# Tuning a Nanobody Against an Hsp90-Activator-Like Domain

The target is an Activator of Hsp90 ATPase homologue 1/2-like C-terminal domain-containing protein from Rheinheimera.

Target: MPHQTILLEVSHCFEFDAGIVFDCWLDEHRAGRWMFATPTGKLQQIDIDARVGGRYKMIEHRNGVDVLHTGEYHLIDRPQQLLFSFSTESDSPEPDLVRILITPMPFGCELTLRHQMSAQWQPHQQKIVEGWTNVLVGLSAELNRSGGANSLD

Starting nanobody, numbered sequentially along the chain: QVQLQESGGGLVQAGGSLRLSCAAAGRTVSDYDMGWFRQAPGKEREFVGTMFWGYDVAYYADSVKGRFIISRDNAKNTVYLQMNSLKPEDTAVYYCAADDGGFFPPSDEQYWGQGTQVTVSS

All structures and outcomes here are computed: an interface score from a structure prediction model, not a laboratory assay, decides how each mutant fares.

## 1. D31M and P106V

D31 sits in the binder's CDR1 and P106 in its CDR3. The starting design has no reliably predicted binding position, so what either residue touches is unknown. If D31M and P106V went into the binder together, would the predicted complex with the target be more or less stable?

Less stable, by prediction, so the starting design remains the best design so far. The mutant has no dependable placement either. D31M removes a negative charge and P106V gives up proline's rigidity. Either could plausibly hurt, but the pair can't be separated.

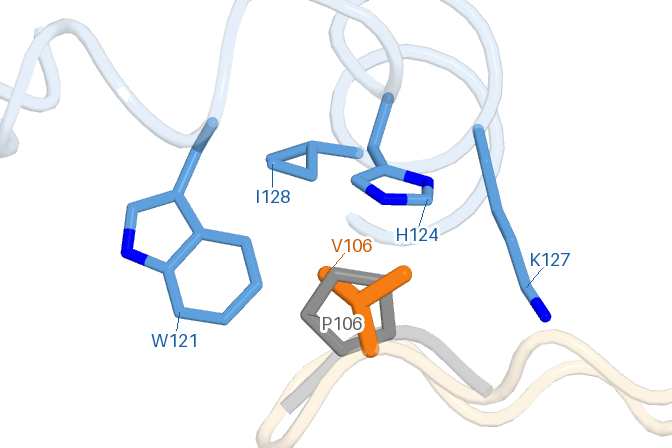
Close-up of P106V near target residues W121, H124, K127 and I128, with the old side chain in gray, the new one in orange and the target's residues in blue. These views use one predicted model apiece and draw its polar contacts as dashes; the text counts only contacts that most of the models share.

## 2. S107P

S107 is a small polar residue in CDR3, and its contacts in the best design so far are likewise unresolved. Does S107P make the predicted binder–target association less stable?

No, predicted stability is about the same, and the substitution is not carried forward. P107 is modelled against the target's K127, a contact that brings no visible gain. One possible reason is that proline, with no charge or polar side-chain group, has little to offer a lysine beyond surface contact.

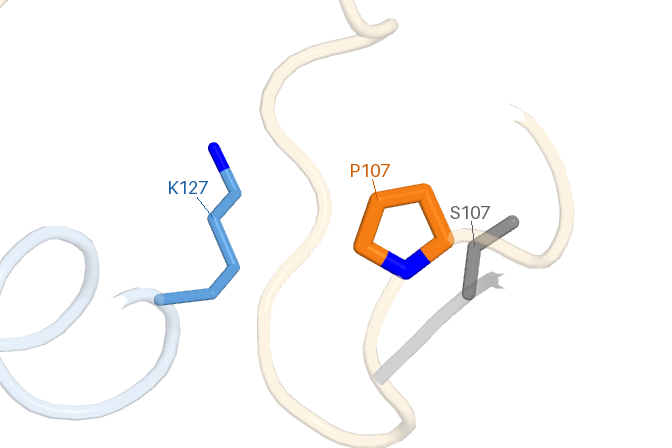
Close-up of S107P beside target residue K127.

## 3. D100S and F104L

Both positions are in CDR3: D100 carries a negative charge, F104 a large aromatic ring. Neither has a known partner on the target yet. If D100S and F104L were made, would predicted binding suffer?

No, it would hold steady, and the best design so far is unchanged. The new side chains can't be placed with confidence. Leucine is still a sizeable apolar residue, which may be why position 104 tolerates it. The pair as a whole gives no sign that the charge at 100 is essential.

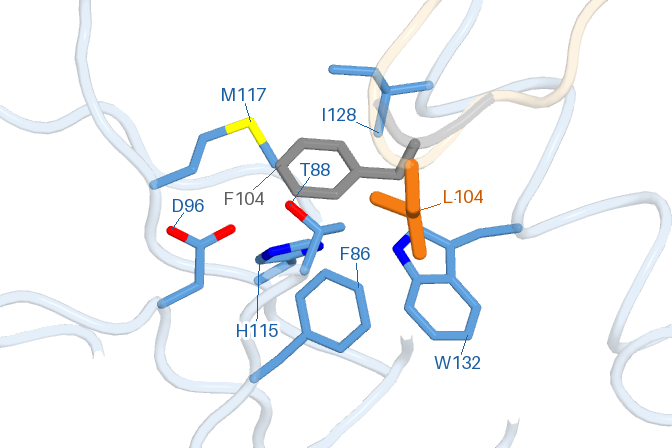
Close-up of F104L among target residues F86, T88, D96, H115, M117, I128 and W132.

## 4. W53R and Y55S

Now to CDR2, where W53 and Y55 are both aromatic, again with no settled contacts. Is the W53R and Y55S variant predicted to strengthen or weaken binding to the target?

Predicted to weaken it, so neither substitution is kept. The mutant still lacks a trustworthy position on the target. Both replacements are polar, and one is charged, which would be a poor match if this loop faces apolar target surface. That remains a guess, and the two changes can't be told apart.

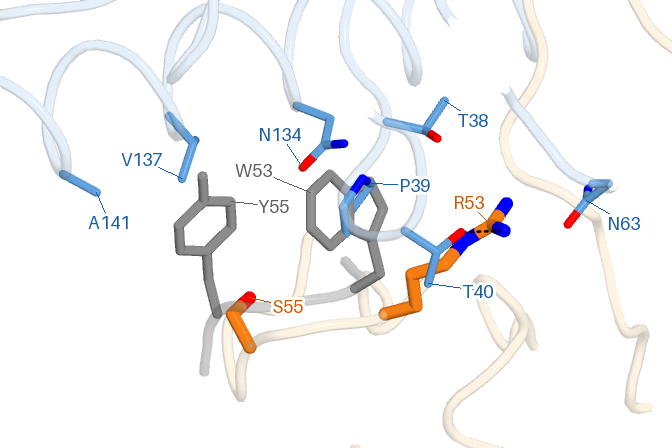
Close-up of W53R and Y55S near target residues T38, P39, T40, N63, N134, V137 and A141.

## 5. F104S

Here F104 in CDR3 changes alone, from a large aromatic residue to a small polar one. Its target contacts are still undefined. Is F104S a predicted upgrade over the best design so far?

No, it's a downgrade by prediction, and F104 stays. No reliable contacts appear for S104. Because this is a single substitution, the loss belongs to position 104. The likely reason is that serine supplies neither the size nor the apolar character of phenylalanine. Leucine, which keeps much of both, did no predicted harm in its pair.

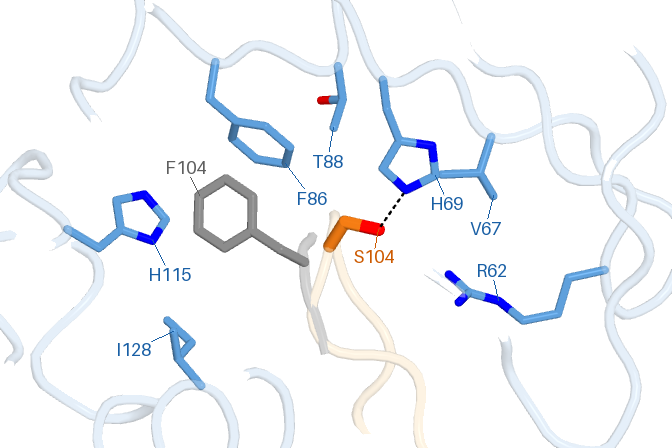
Close-up of F104S near target residues R62, V67, H69, F86, T88, H115 and I128.

## 6. D33T and Y59R

D33 is an acidic residue in CDR1, and Y59 is an aromatic one at the far end of CDR2. Their partners on the target are unknown at this stage. D33T and Y59R: keep or toss, going by predicted binding?

Toss; predicted binding worsens, and the best design so far stands. The mutant gains no clear placement. One change removes a negative charge, and the other trades an aromatic ring for a positive charge. Either loss might matter, but nothing here isolates them.

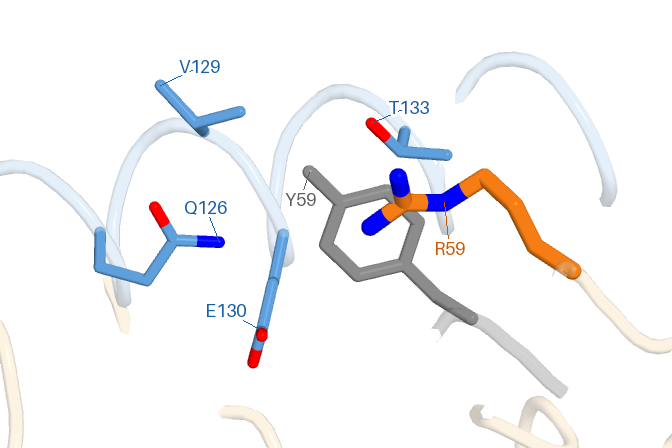
Close-up of Y59R near target residues Q126, V129, E130 and T133.

## 7. D31R and Y32R

These CDR1 neighbors, an acid and an aromatic residue, both become arginine. Neither has a resolved contact with the target beforehand. If D31R and Y32R went into the binder, would the predicted complex be more or less stable?

Less stable, according to the prediction, so D31 and Y32 remain. With no dependable contacts to inspect, the chemistry offers only a hint: the loop loses a negative charge and gains two positive ones, a large electrostatic change for a short stretch. D31M also fared worse in its own pair, which fits a preference for the acid without proving it.

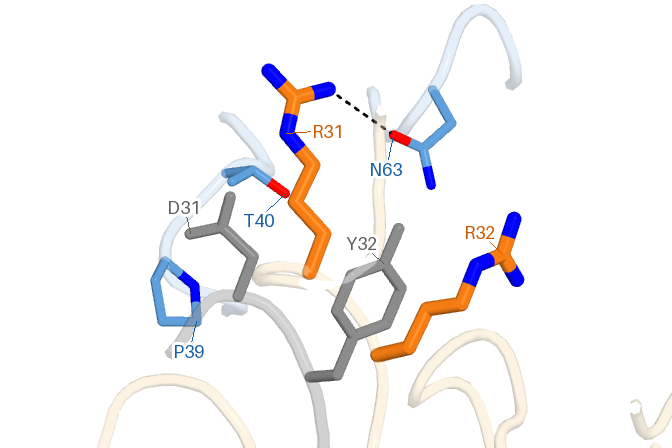
Close-up of D31R and Y32R near target residues P39, T40 and N63.

## 8. F52I

F52 is an aromatic residue in CDR2 whose contacts are not yet defined. The substitution makes it a smaller, branched aliphatic. Does F52I make the predicted binder–target association less stable?

No, the association becomes more stable by prediction, and F52I joins the best design so far. I52 is now modelled against the target's N134 and V137. A compact apolar side chain may simply suit the space beside V137 better than a bulky ring. Since the old position was unresolved, no direct comparison of contacts is possible.

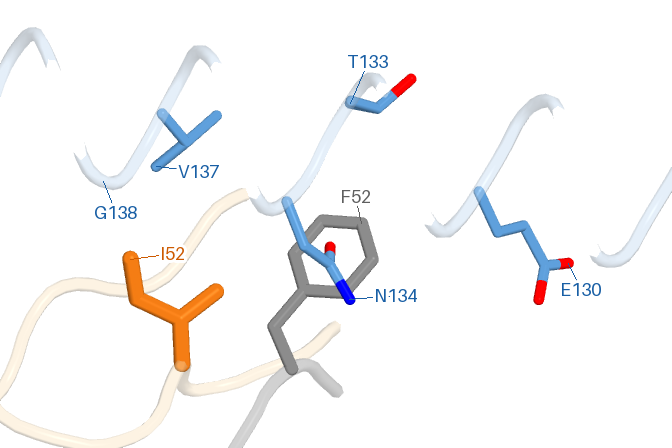
Close-up of F52I near target residues E130, T133, N134, V137 and G138.

## 9. Y32P and D100G

With I52 in place, some contacts can be read. Y32 in CDR1 only grazes the target's P39, while D100 in CDR3 lightly touches T38, P39, T40 and N63. If Y32P and D100G were made, would predicted binding suffer?

Yes, it would suffer badly, and the best design so far keeps both original residues. The mutant loses its reliable placement. The contacts given up are too light to explain so large a drop. Proline and glycine both alter backbone flexibility, so disturbed loop shapes are a reasonable suspicion, though the pair doesn't show which loop matters.

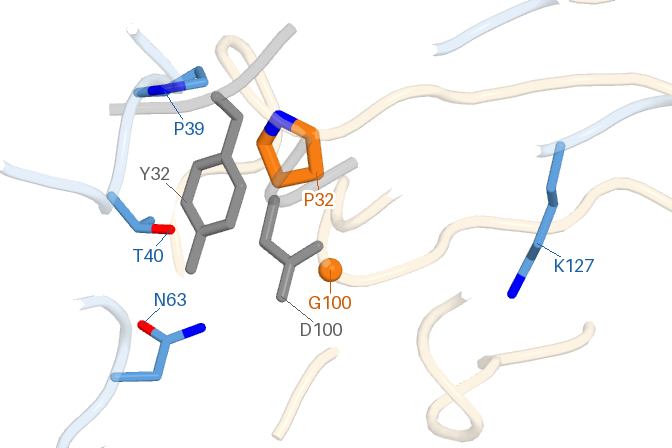
Close-up of Y32P and D100G near target residues P39, T40, N63 and K127.

## 10. W53A and Y59W

Both substitutions are in CDR2. W53 rests against the target's A37, T38 and P39. Y59 lies against T133, N134 and V137 and also hydrogen-bonds to N134. Is the W53A and Y59W variant predicted to strengthen or weaken binding to the target?

Predicted to strengthen it, by a large margin, so both are carried forward. A53 keeps only P39. W59 holds the hydrogen bond to N134, stays against T133 and V137, and adds E130. Tryptophan's larger aromatic surface may help at 59, but the two changes arrive together, so the gain can't be assigned to either.

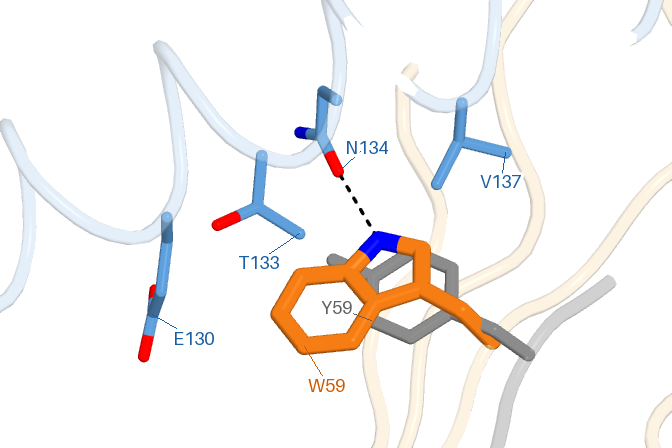
Close-up of Y59W near target residues E130, T133, N134 and V137.

## 11. F104Q and Q110I

F104 in CDR3 is now seen nestled among the target's F86, T88, H115, W121 and I128. Q110, later in the same loop, has no lasting contact. Are F104Q and Q110I together a predicted upgrade over the best design so far?

No, they're a severe downgrade by prediction, and neither is kept. Q104 retains only F86, and I110 merely brushes K127. The whole binding position shifts: F103 and P106 lose I128, and P105 loses T88. A polar amide is probably a poor substitute for an aromatic ring in these largely apolar surroundings. That agrees with F104S, though Q110I may contribute here.

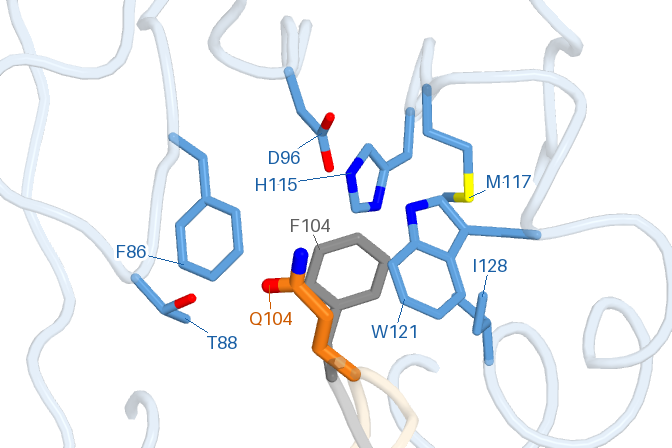
Close-up of F104Q among target residues F86, T88, D96, H115, M117, W121 and I128.

## 12. G101Y and S107L

In CDR3, G101 skims the target's T38, and the backbone of S107 hydrogen-bonds to K127. G101Y and S107L: keep or toss, going by predicted binding?

Toss; predicted binding worsens sharply, and the best design so far is unaltered. Y101 settles against R62, while L107 holds no lasting contact. Elsewhere, Y55 loses its hydrogen bond to the backbone of R33, and P105 loses T88. Two large side chains replacing two small ones may force the loop to rearrange, but which one does the damage is unclear.

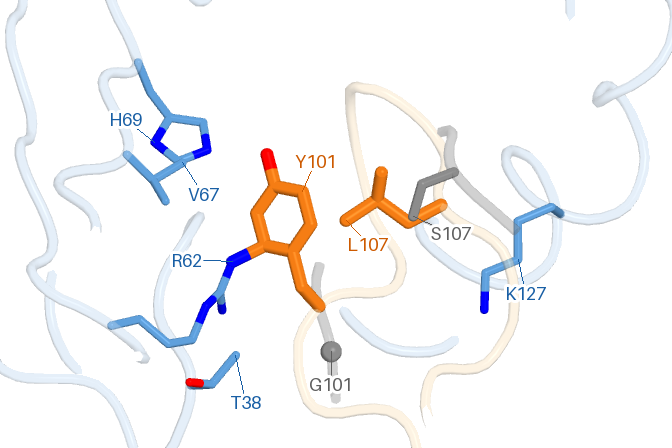
Close-up of G101Y and S107L near target residues R62, V67, H69, T38 and K127.

## 13. D33E and G101L

D33 in CDR1 hydrogen-bonds to the target's N134, and G101 in CDR3 lightly touches T38. If D33E and G101L went into the binder, would the predicted complex be more or less stable?

Less stable, by prediction, so D33 and G101 stay. Yet E33 keeps the hydrogen bond to N134, and L101 makes fuller contact with T38. The listed contacts therefore don't explain the loss. Glutamate is longer than aspartate and leucine far bulkier than glycine, so a strained fit is possible but unconfirmed.

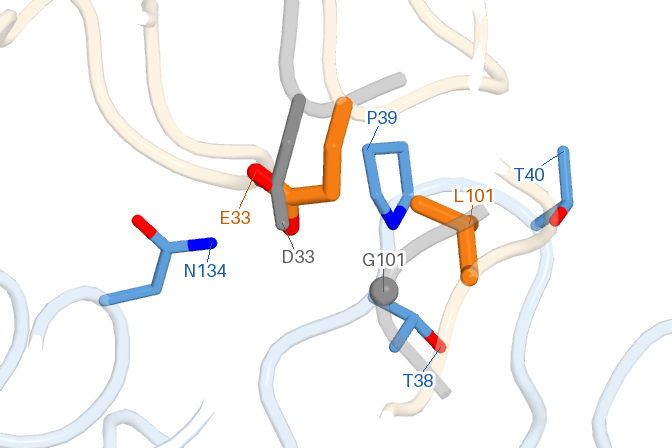
Close-up of D33E and G101L near target residues T38, P39, T40 and N134.

## 14. D100Y and P105S

Both are CDR3 changes. D100 lightly touches the target's T38, R62 and N63, while P105 sits against T88 and W121. Does combining D100Y and P105S make the predicted binder–target association less stable?

Yes, much less stable by prediction, and the best design so far remains. Y100 now leans on N63, and the backbone of S105 hydrogen-bonds to K127. The binding position shifts, though: A53 loses P39, F103 loses I128, and F104 trades W121 for W132. Serine has less apolar surface than proline to set against W121, a likely part of the cost, but D100Y can't be ruled out.

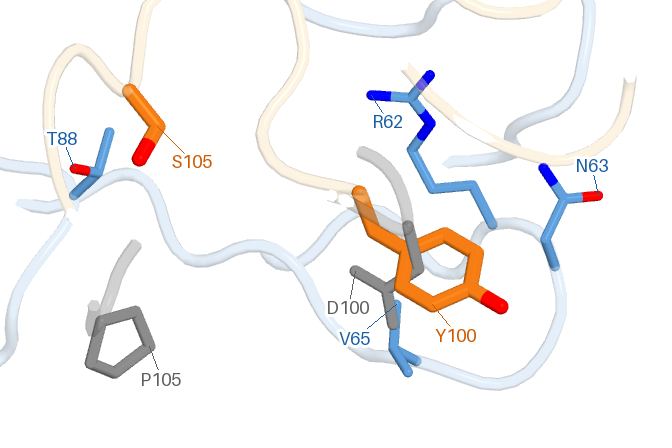
Close-up of D100Y and P105S near target residues R62, N63, V65 and T88, with the old binder laid onto the new pose.

## 15. G54R and G101E

G54 in CDR2 has no lasting contact with the target, and G101 in CDR3 still only skims T38. If G54R and G101E were made, would predicted binding suffer?

No, it would improve, and both substitutions enter the best design so far. The side chain of R54 hydrogen-bonds to the backbone of T38 and G41. E101 touches T38 and N63 only lightly, and D33 now also rests against P39. Arginine offers hydrogen-bonding groups that glycine lacks, a plausible source of the gain, though E101 may share in it.

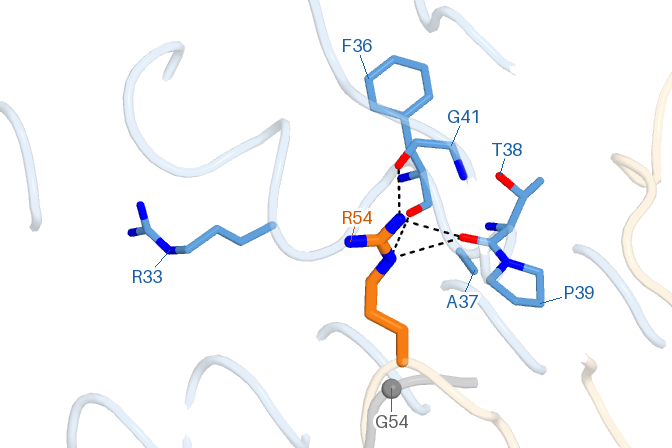
Close-up of G54R near target residues R33, F36, A37, T38, P39 and G41.

## The final design

The overall best is the mutant from the fifteenth trial, carrying F52I, W53A, G54R, Y59W and G101E. It is predicted to be far better than the starting design, with a confidently modelled interface.

Final nanobody: QVQLQESGGGLVQAGGSLRLSCAAAGRTVSDYDMGWFRQAPGKEREFVGTMIARYDVAWYADSVKGRFIISRDNAKNTVYLQMNSLKPEDTAVYYCAADDEGFFPPSDEQYWGQGTQVTVSS

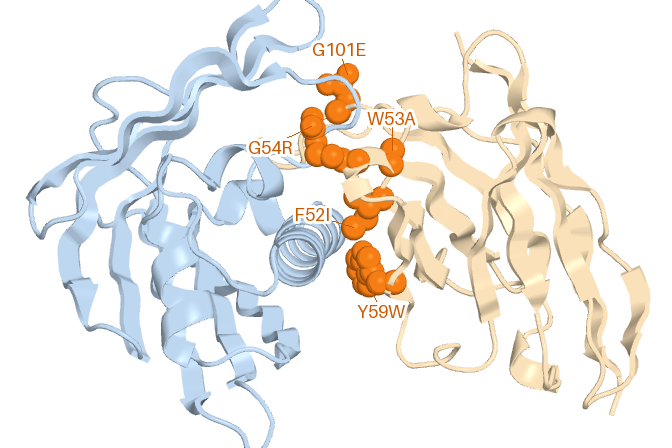
The whole final complex, with the target in pale blue, the binder in pale orange and the side chains that differ from the start as orange spheres.

## What this target wants from a binder

The predictions favor an apolar CDR3 tip. F104 sits among the target's F86, H115, W121 and I128, and it wants a large apolar side chain: serine alone weakened predicted binding, glutamine did so in a pair, and leucine was tolerated in one. F103, never varied, lies against I128 and W132. P105 and P106 both meet W121, and replacing either coincided with a loss, always alongside another change.

In CDR2, isoleucine at 52 is the clearest gain, since it was tested alone. Position 59 appears to favor an aromatic residue that also hydrogen-bonds to N134; tryptophan did well and arginine poorly, each in a pair. Small alanine is acceptable at 53 in the winning combination. Arginine at 54 looks useful for reaching the backbone of T38 and G41. Y55 is worth keeping for its hydrogen bonds to the backbone of R33 and W34.

In CDR1, keeping D31, Y32 and D33 is the cautious choice, because every pair that altered them fared worse. D99, also never varied, forms a modelled salt bridge with the target's K127.

What to avoid, on these predictions, is polar replacement at 104 and, more tentatively, tyrosine or leucine at 101, where glutamate was accepted alongside R54. Position 100 tolerated serine in one pair, while glycine and tyrosine appeared in pairs that failed badly.